The target is ribosomal RNA large subunit methyltransferase H from Alphaproteobacteria.

Target sequence: MRVHICAVGRMRAGPERALLDDYLTRFERTGRALSLGPVTVHEVEDKKGMGSDAEAVLLERALPQNALIAIMDERGKVMPSPDFANTLAQWRDDGQSDVAFIIGGADGIARSLRAKANFRLSFGAMVWPHMLARVMLSEQLYRAATILSGSPYHRT

Starting binder: GLAELNEAVDEAIDEGFRALPDFGQAKSPEDKKAIIEYIEYLLEEADKYEEGIKELDPDDEDVKALLKKVQAFKVVMSNALEEVKEALAAELSQ

Predicted structure:
């Protein structure tokens, strides 16, 4: 099952990019035997800064056809890492070819795009910077792959 | 050796990120204070690792890579710390 991270904003070379690339590399290596991955990051940027509705058009153009759409939303489901791992496995086992995780910009995700979401995931009520949220998602993907593989990485 | 230090650093970084989603669930000033203390602890541990790495061969490519990873972690955790501190300050000023 191909994984997509569709995010508003360019992550330049730097601290967040270094950690993101490390976690996604580890996810792809661990996920290969699990039929999870590869991972593609799609960055979109509205150069005119016209807000979340303009960003939604760009995000939707980046989505694969018939992808399962998961949005990162503070009002979404907070789930333990084993439950997230099982959710990924279930999507894979249900025959999903593509899953897309959407991370909005500073103004969040437009209502039109939220209405298309199949799943809403939360890192809690606290609002994290969207670049940090991208790194956090990449770590959760790697952790999910380690849980499904039986690796000792995940610990309670 | 370097391999053991790299593994210890990776475990420390991974433990820090493992806890971040739970920090996002903080509801009270007391919870936010506990998160601040934990992130400060992680930054102190990262400082110790950085000092240890700087005693190794600075021209070794694996040493350079490990140092960059620890420094990246410190920047990212410092940004997370600032976010939690700002959220606490806003809540206490109500």
């Amino acid at each position: 099952m191909r994984v997509h991270i569709c995010a508003v904003g360019r992550m330049r070379a730097g601290p967040e990019r270094a950690l993101l690339d490390d976690y996604l590399t580890r996810f792809e290596r661990t996920g290969r035997a699990l039929s999870l991955g590869p991972v593609t990051v799609h960055e979109v940027e509205d150069k005119k800064g016209m807000g979340s509705d303009a960003e939604a058009v760009l995000l939707e153009r980046a989505l694969p056809q018939n992808a399962l759409i998961a949005i990162m939303d503070e009002r979404g489901k907070v789930m333990p890492s084993p439950d997230f791992a099982n959710t990924l496995a279930q999507w894979r086992d249900d025959g999903q070819s593509d899953v897309a995780f959407i991370i909005g910009g500073a103004d969040g995700i437009a209502r039109s795009l939220r209405a298309k979401a199949n799943f809403r995931l939360s890192f809690g009520a606290m609002v994290w910077p969207h670049m940090l949220a991208r790194v956090m998602l990449s770590e959760q993907l790697y952790r999910a792959a380690t849980i499904l593989s039986g690796s000792p990485y995940h610990r309670t | 050796g370097l391999a053991e230090l790299n593994e210890a650093v990776d475990e420390a970084i991974d433990e820090g990120f493992r806890a971040l989603p739970d920090f996002g669930q903080a509801k009270s000033p007391e919870d936010k204070k506990a998160i601040i203390e934990y992130i400060e602890y992680l930054l102190e541990e990262a400082d110790k690792y950085e000092e240890g790495i700087k005693e190794l061969d600075p021209d070794d490519e694996d040493v350079k890579a490990l140092l960059k990873k620890v420094q990246a972690f410190k920047v990212v955790m410092s940004n997370a710390l600032e976010e939690v501190k700002e959220a606490l300050a806003a809540e206490l000023s109500q």

All structures and outcomes here are computed rather than measured, with each effect resting on a model's rating of the predicted interface.

## Step 1

The binder's Asp14 hydrogen-bonds to target Tyr23 and forms a salt bridge with Arg26, while its Glu83 rests on target Pro129. What do Asp14 to Lys and Glu83 to Asp do?

Prediction: Affinity is expected to fall sharply, and no reliable pose emerges. Lysine may repel target Arg26, and aspartate may fall short of Pro129.

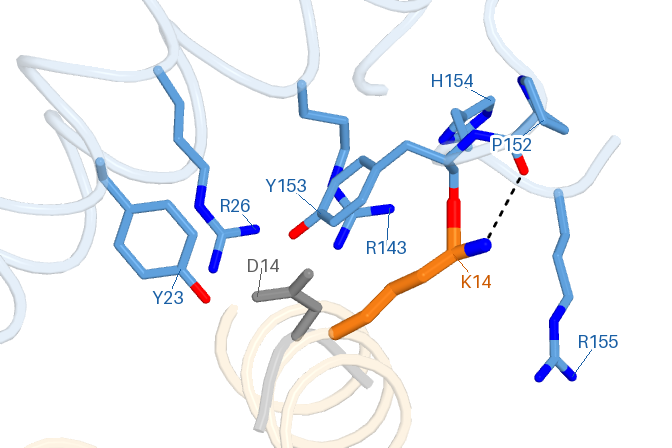
Asp14 to Lys near target Tyr23 and Arg26, with the old side chain gray, the new one orange and target residues blue. Each close-up shows one of several predicted models, with close polar atoms joined by dashes; the description keeps to bonds found in a majority of the models.

## Step 2

What about Asp10 to Asn, where the binder has no steady contact, with Asp14 to Tyr, replacing the partner of target Arg26?

Prediction: The pair scores far above the start and is carried forward. Tyr14 lies against target Tyr153, and Asn10 grazes target Arg26. Aromatic packing may contribute, though neither substitution is tested alone.

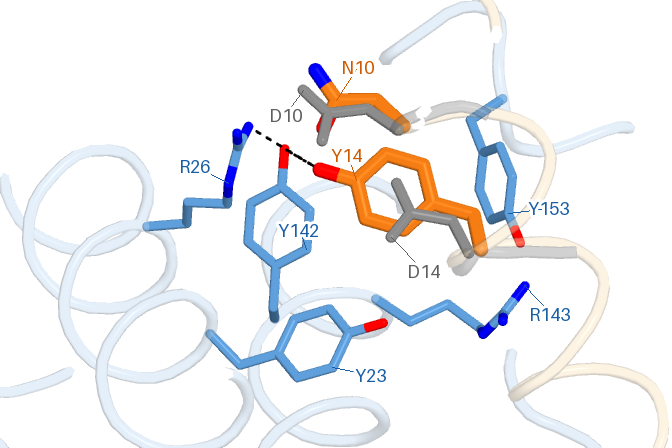
Asp14 to Tyr and Asp10 to Asn, with target Arg26 and Tyr153.

## Step 3

Binder Gln25 touches target Val78, and Glu83 meets target Pro129. How do Gln25 to Glu and Glu83 to Ala fare?

Prediction: They rank far lower than the best design so far, with no dependable placement. Charge beside a nonpolar valine or lost proline contact could be responsible.

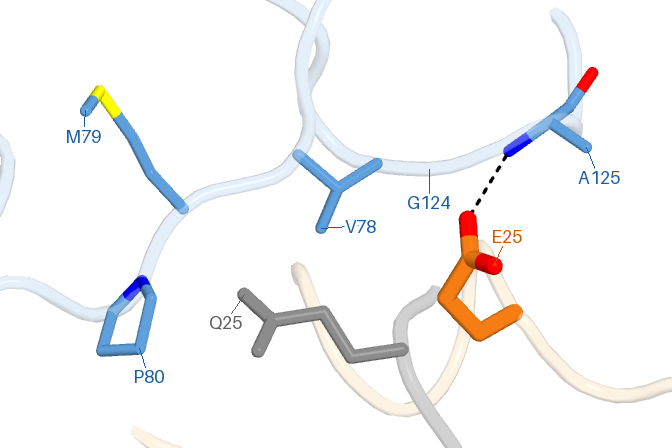
Gln25 to Glu beside target Val78.

## Step 4

Binder Tyr14 leans on target Tyr153, and Lys69 pairs with target Asp22. What follows from Tyr14 to Leu and Lys69 to Trp?

Prediction: Predicted affinity falls steeply, leaving the pose uncertain. Giving up both a ring and a salt bridge may cost too much.

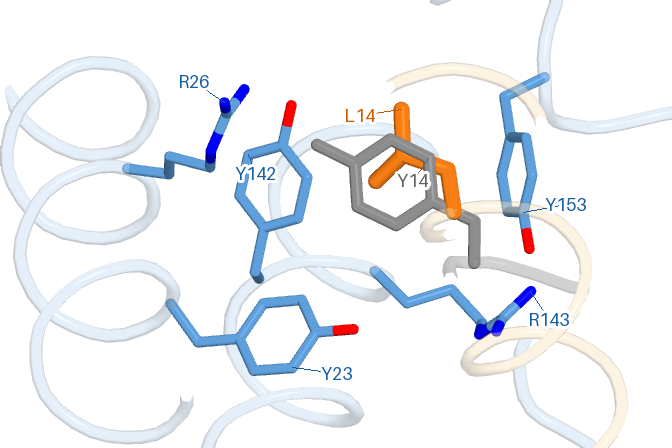
Tyr14 to Leu, laid onto the earlier pose near target Tyr153.

## Step 5

Binder Ala72 sits against target Pro15 and Leu19, and Glu83 against target Pro129. What if the substitutions are Ala72 to Met and Glu83 to Leu?

Prediction: This is expected to hurt greatly. The model cannot place the binder with confidence, perhaps because methionine crowds a site where alanine fits.

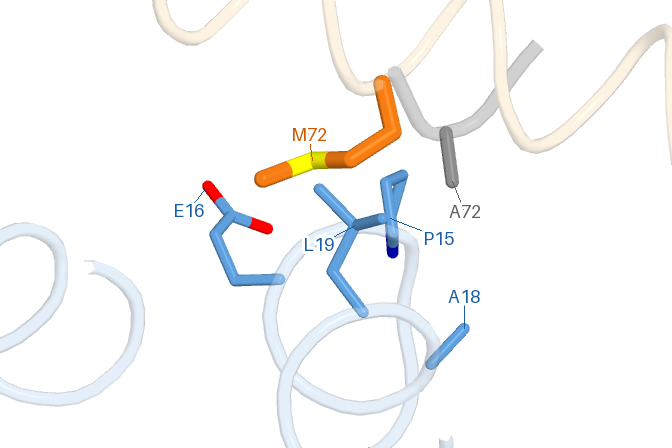
Ala72 to Met beside target Pro15 and Leu19.

## Step 6

How does Glu83 to Leu, at target Pro129, do alongside Phe73 to Tyr, whose original ring just brushes target Leu19?

Prediction: The variant scores far below the best design so far and lacks a trustworthy pose. The added hydroxyl may be hard to bury, but its effect cannot be separated from leucine's.

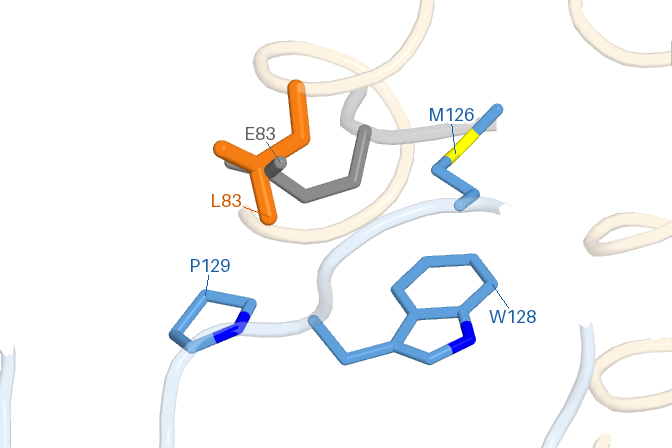
Glu83 to Leu near target Trp128 and Pro129.

## Step 7

Binder Arg18 lies against the similarly charged target Arg143, and Val75 touches target Pro15. What comes of Arg18 to Gln and Val75 to Ile?

Prediction: Predicted affinity rises, and both are kept. Gln18 hydrogen-bonds to target Ser81 and Arg143, while Ile75 retains the proline contact. Relief of repulsion is plausible, though isoleucine may contribute too.

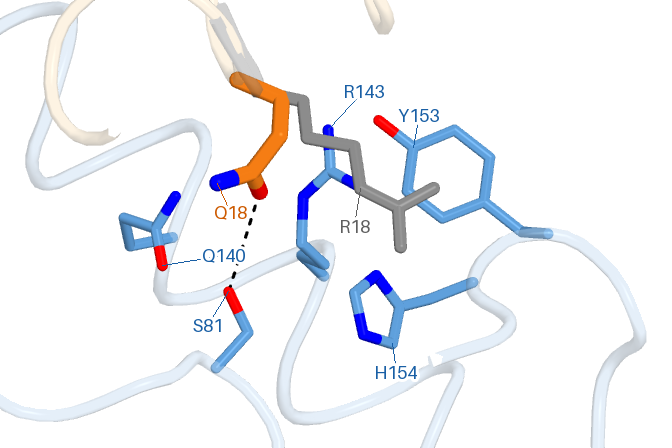
Arg18 to Gln with target Ser81 and Arg143.

## Step 8

What does Glu83 to Gly do alone, removing the side chain that meets target Pro129?

Prediction: The design ranks far lower, with no settled pose. Glycine probably sacrifices packing and may loosen the binder's third helix.

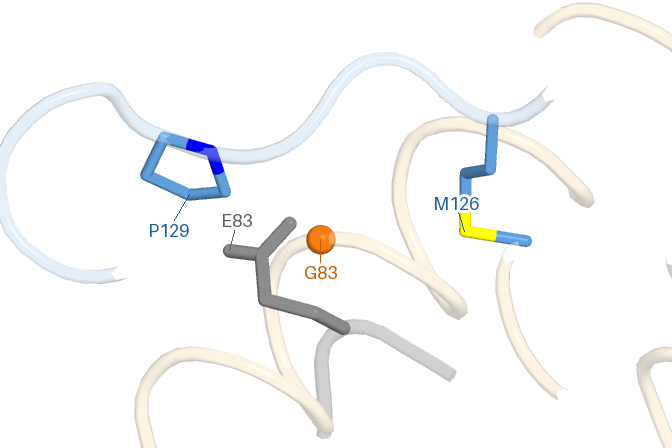
Glu83 to Gly near target Met126 and Pro129.

## Step 9

In the third helix, Ala80 contacts target Leu132 and Ala87 contacts target Met126. How do Ala80 to Gly and Ala87 to Leu compare?

Prediction: Predicted affinity is lower. Leu87 still meets target Met126, but Gly80 hardly reaches target Leu132, suggesting a loss of packing that leucine does not repay.

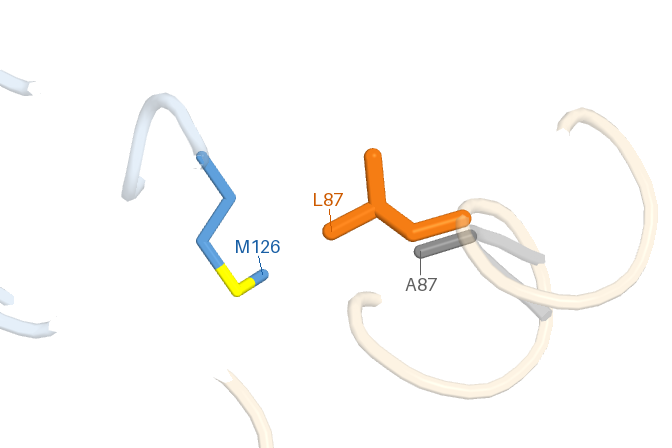
Ala87 to Leu beside target Met126.

## Step 10

Ile13, in the binder's first helix, only skims target Tyr23. What is the effect of Ile13 to Met?

Prediction: It scores far above the best design so far and takes its place. Met13 packs against target Tyr23, probably because its longer, flexible side chain reaches the ring. Binder Tyr14 also gains contact with target His154.

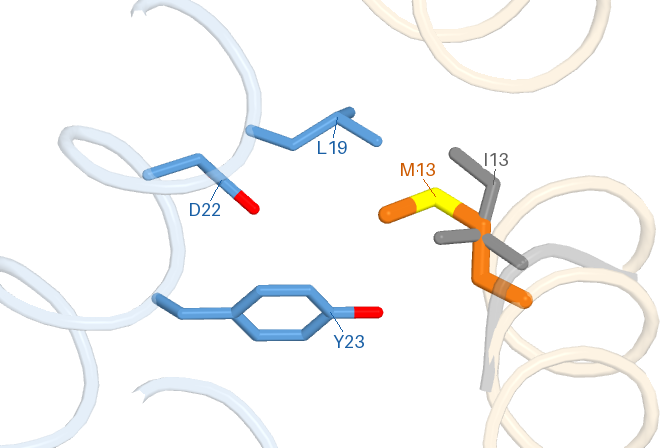
Ile13 to Met with target Leu19 and Tyr23.

## Step 11

Binder Ala72 nestles against target Pro15 and Leu19, and Phe73 grazes that leucine. What happens with Ala72 to Lys and Phe73 to Leu?

Prediction: Predicted affinity is far lower. The binder adopts a different pose, with Lys72 hydrogen-bonding to target Gln96 and the Asn66 backbone, and Leu73 making no steady contact. The original nonpolar site probably suits a long, charged residue poorly.

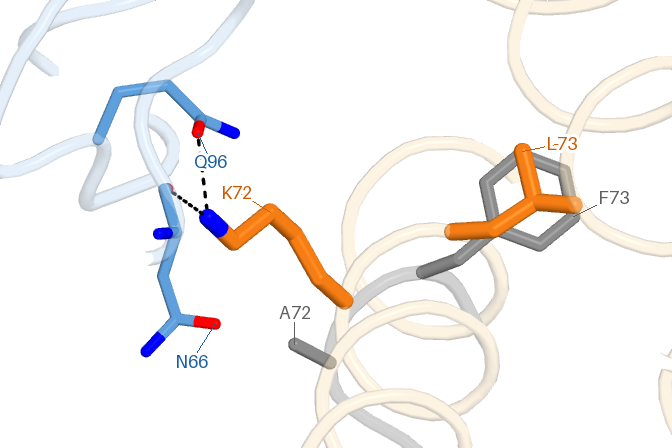
Ala72 to Lys and Phe73 to Leu near target Asn66 and Gln96, with the old binder laid onto the new pose.

## Step 12

Binder Tyr14 now touches target Arg143, Tyr153, His154 and Arg155, while Gly24 shares a backbone hydrogen bond with target Ala125. Where do Tyr14 to Val and Gly24 to Asn rank?

Prediction: They rank lower. Asn24 bonds to the backbone of target Phe123 and Met126, but Val14 packs only against target Tyr153. The new bonds may not offset the lost ring contacts.

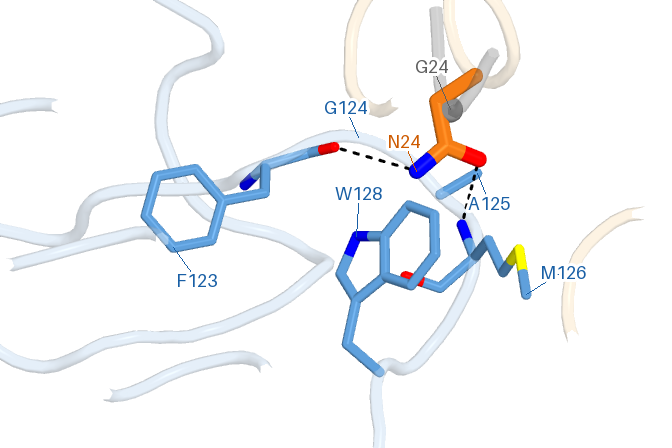
Gly24 to Asn beside target Phe123, Ala125 and Met126.

## Step 13

Binder Phe17 sits among target Leu19, Tyr23, Val135 and Glu139. What does Phe17 to Lys do?

Prediction: It is expected to hurt badly, and no convincing pose remains. Despite the nearby glutamate, this largely nonpolar patch seems ill suited to a charge.

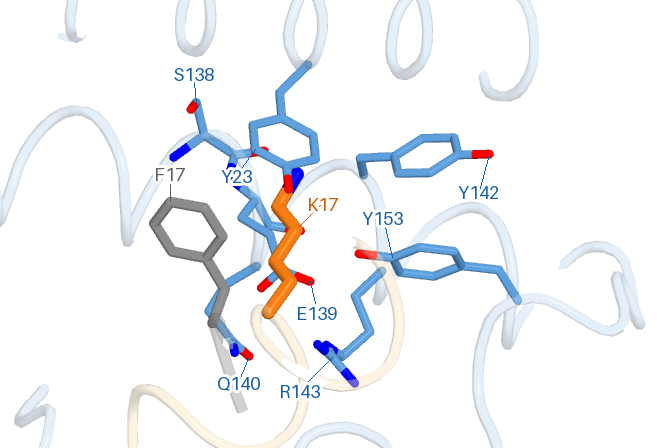
Phe17 to Lys, laid onto the earlier pose near target Tyr23 and Glu139.

## Step 14

What about Phe17 to Met in that same patch, with Lys69 to Met, removing a positive charge near target Arg26?

Prediction: Predicted affinity is about unchanged, and neither is kept. Met17 contacts target Tyr23, Val135, Met136 and Glu139, and Met69 touches target Asp22. Methionine may stand in for the ring, although opposing effects could cancel.

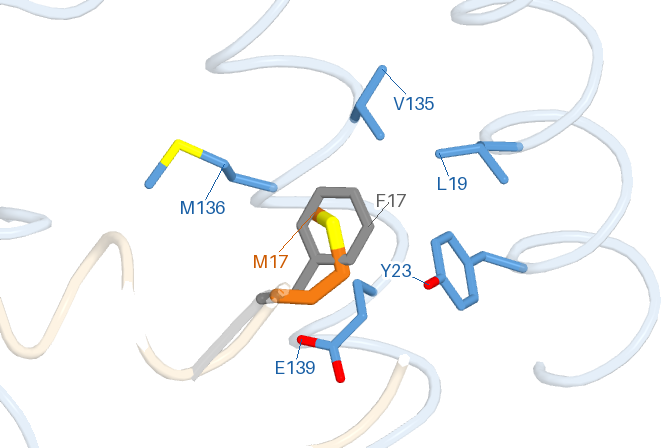
Phe17 to Met among target Tyr23, Val135 and Met136.

## Step 15

Binder Tyr14 lies against target Arg143 and Tyr153 through Arg155, and Leu20 against target Trp128 and Met136. How do Tyr14 to Gln and Leu20 to Asn fare?

Prediction: They score far below the best design so far, with the placement in doubt. Polar asparagine may be a poor match for leucine's hydrophobic neighbors.

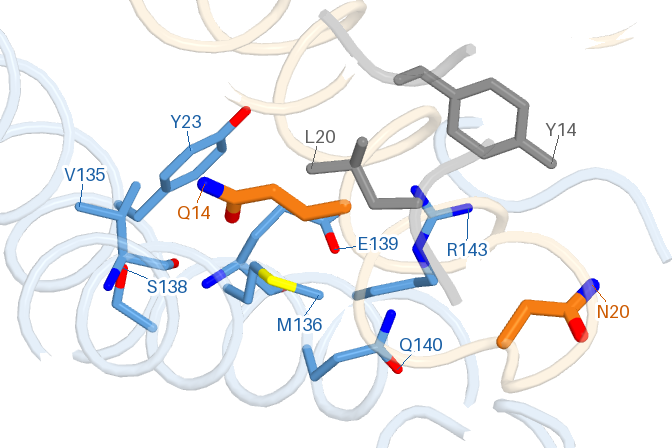
Tyr14 to Gln and Leu20 to Asn, laid onto the earlier pose near target Met136 and Arg143.

## Step 16

Binder Glu11 forms a salt bridge with target Arg155. What follows from Glu11 to Pro, plus Leu20 to Arg at target Trp128 and Met136?

Prediction: Modelled affinity falls a long way, and no reliable pose appears. Proline may disrupt the first helix, and arginine would bring charge to a nonpolar surface.

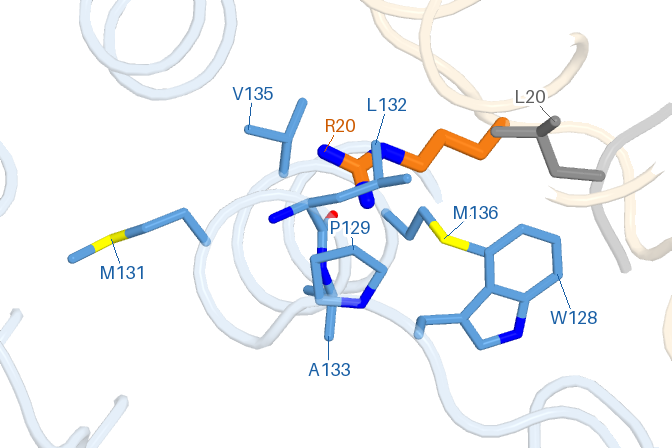
Leu20 to Arg, laid onto the earlier pose near target Trp128 and Met136.

## Step 17

What happens when Tyr14 to Asp removes the ring beside target Arg143 and Tyr153, while Glu83 to Leu changes the partner of target Pro129?

Prediction: The pair ranks higher and is carried forward. Asp14 regains its salt bridge with target Arg26 and hydrogen bond to Tyr23, despite nearby Glu139. Leu83 rests on target Pro129, and Met13 adds contact with target Leu19. Either substitution could drive the gain, but leucine's partners now look the likelier cause of the losses in steps 5 and 6.

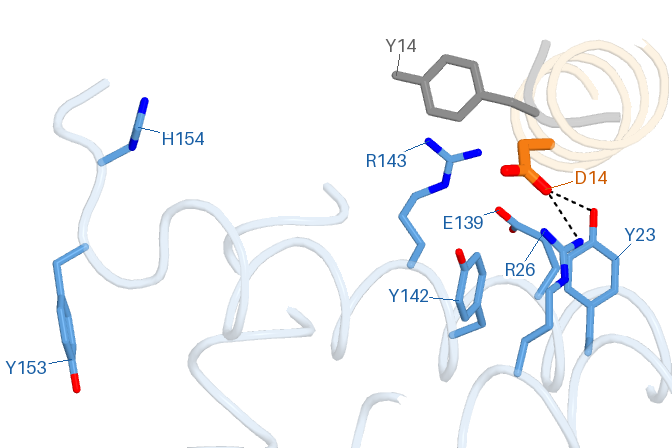
Tyr14 to Asp with target Tyr23, Arg26 and Glu139.

## Step 18

Binder Met13 covers target Leu19 and Tyr23, and Leu83 meets target Pro129. What do Met13 to His and Leu83 to Ala do?

Prediction: Computed affinity is far lower, and the pose becomes uncertain. Both substitutions probably give up hydrophobic packing.

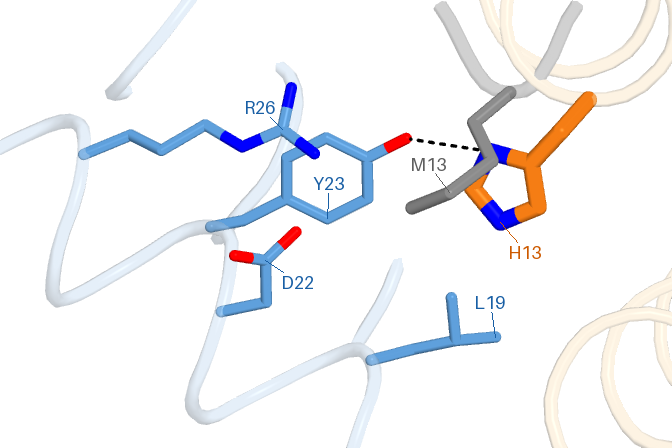
Met13 to His near target Leu19 and Tyr23.

## What does this target want from a binder?

The best design overall comes from step 17 and ranks far higher than the start: GLAELNEAVNEAMDEGFQALPDFGQAKSPEDKKAIIEYIEYLLEEADKYEEGIKELDPDDEDVKALLKKVQAFKIVMSNALELVKEALAAELSQ

It carries Asp10 to Asn, Ile13 to Met, Arg18 to Gln, Val75 to Ile and Glu83 to Leu.

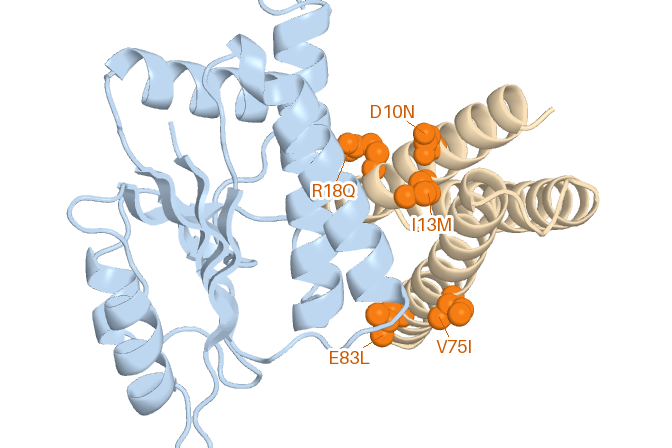
The final complex, with the target pale blue, the binder pale orange and side chains that differ from the start as orange spheres.

On the binder's first helix, the predictions favor hydrophobic side chains: Met13 against target Tyr23, the one gain traced to a single substitution; Phe17, or perhaps methionine, against target Tyr23 and Val135; and Leu20 against target Trp128 and Met136. They favor neutral, hydrogen-bonding Gln18 beside target Arg143. Position 14 can use aspartate to pair with target Arg26 or tyrosine to meet Tyr153, and Gly24 supplies a backbone bond to target Ala125.

On the third helix, the favored design places small Ala72 with nonpolar Ile75 and Val76 around target Pro15, and Val84 and Ala87 on target Met126. Position 83 appears to need enough side chain to reach target Pro129, as leucine and glutamate do.

The predictions disfavor lysine at binder position 17 and glycine at 83. With less certainty, since these came in pairs, they also disfavor positive charge at 14, polar or charged residues at 20, bulk at 72, proline at 11 and glycine at 80.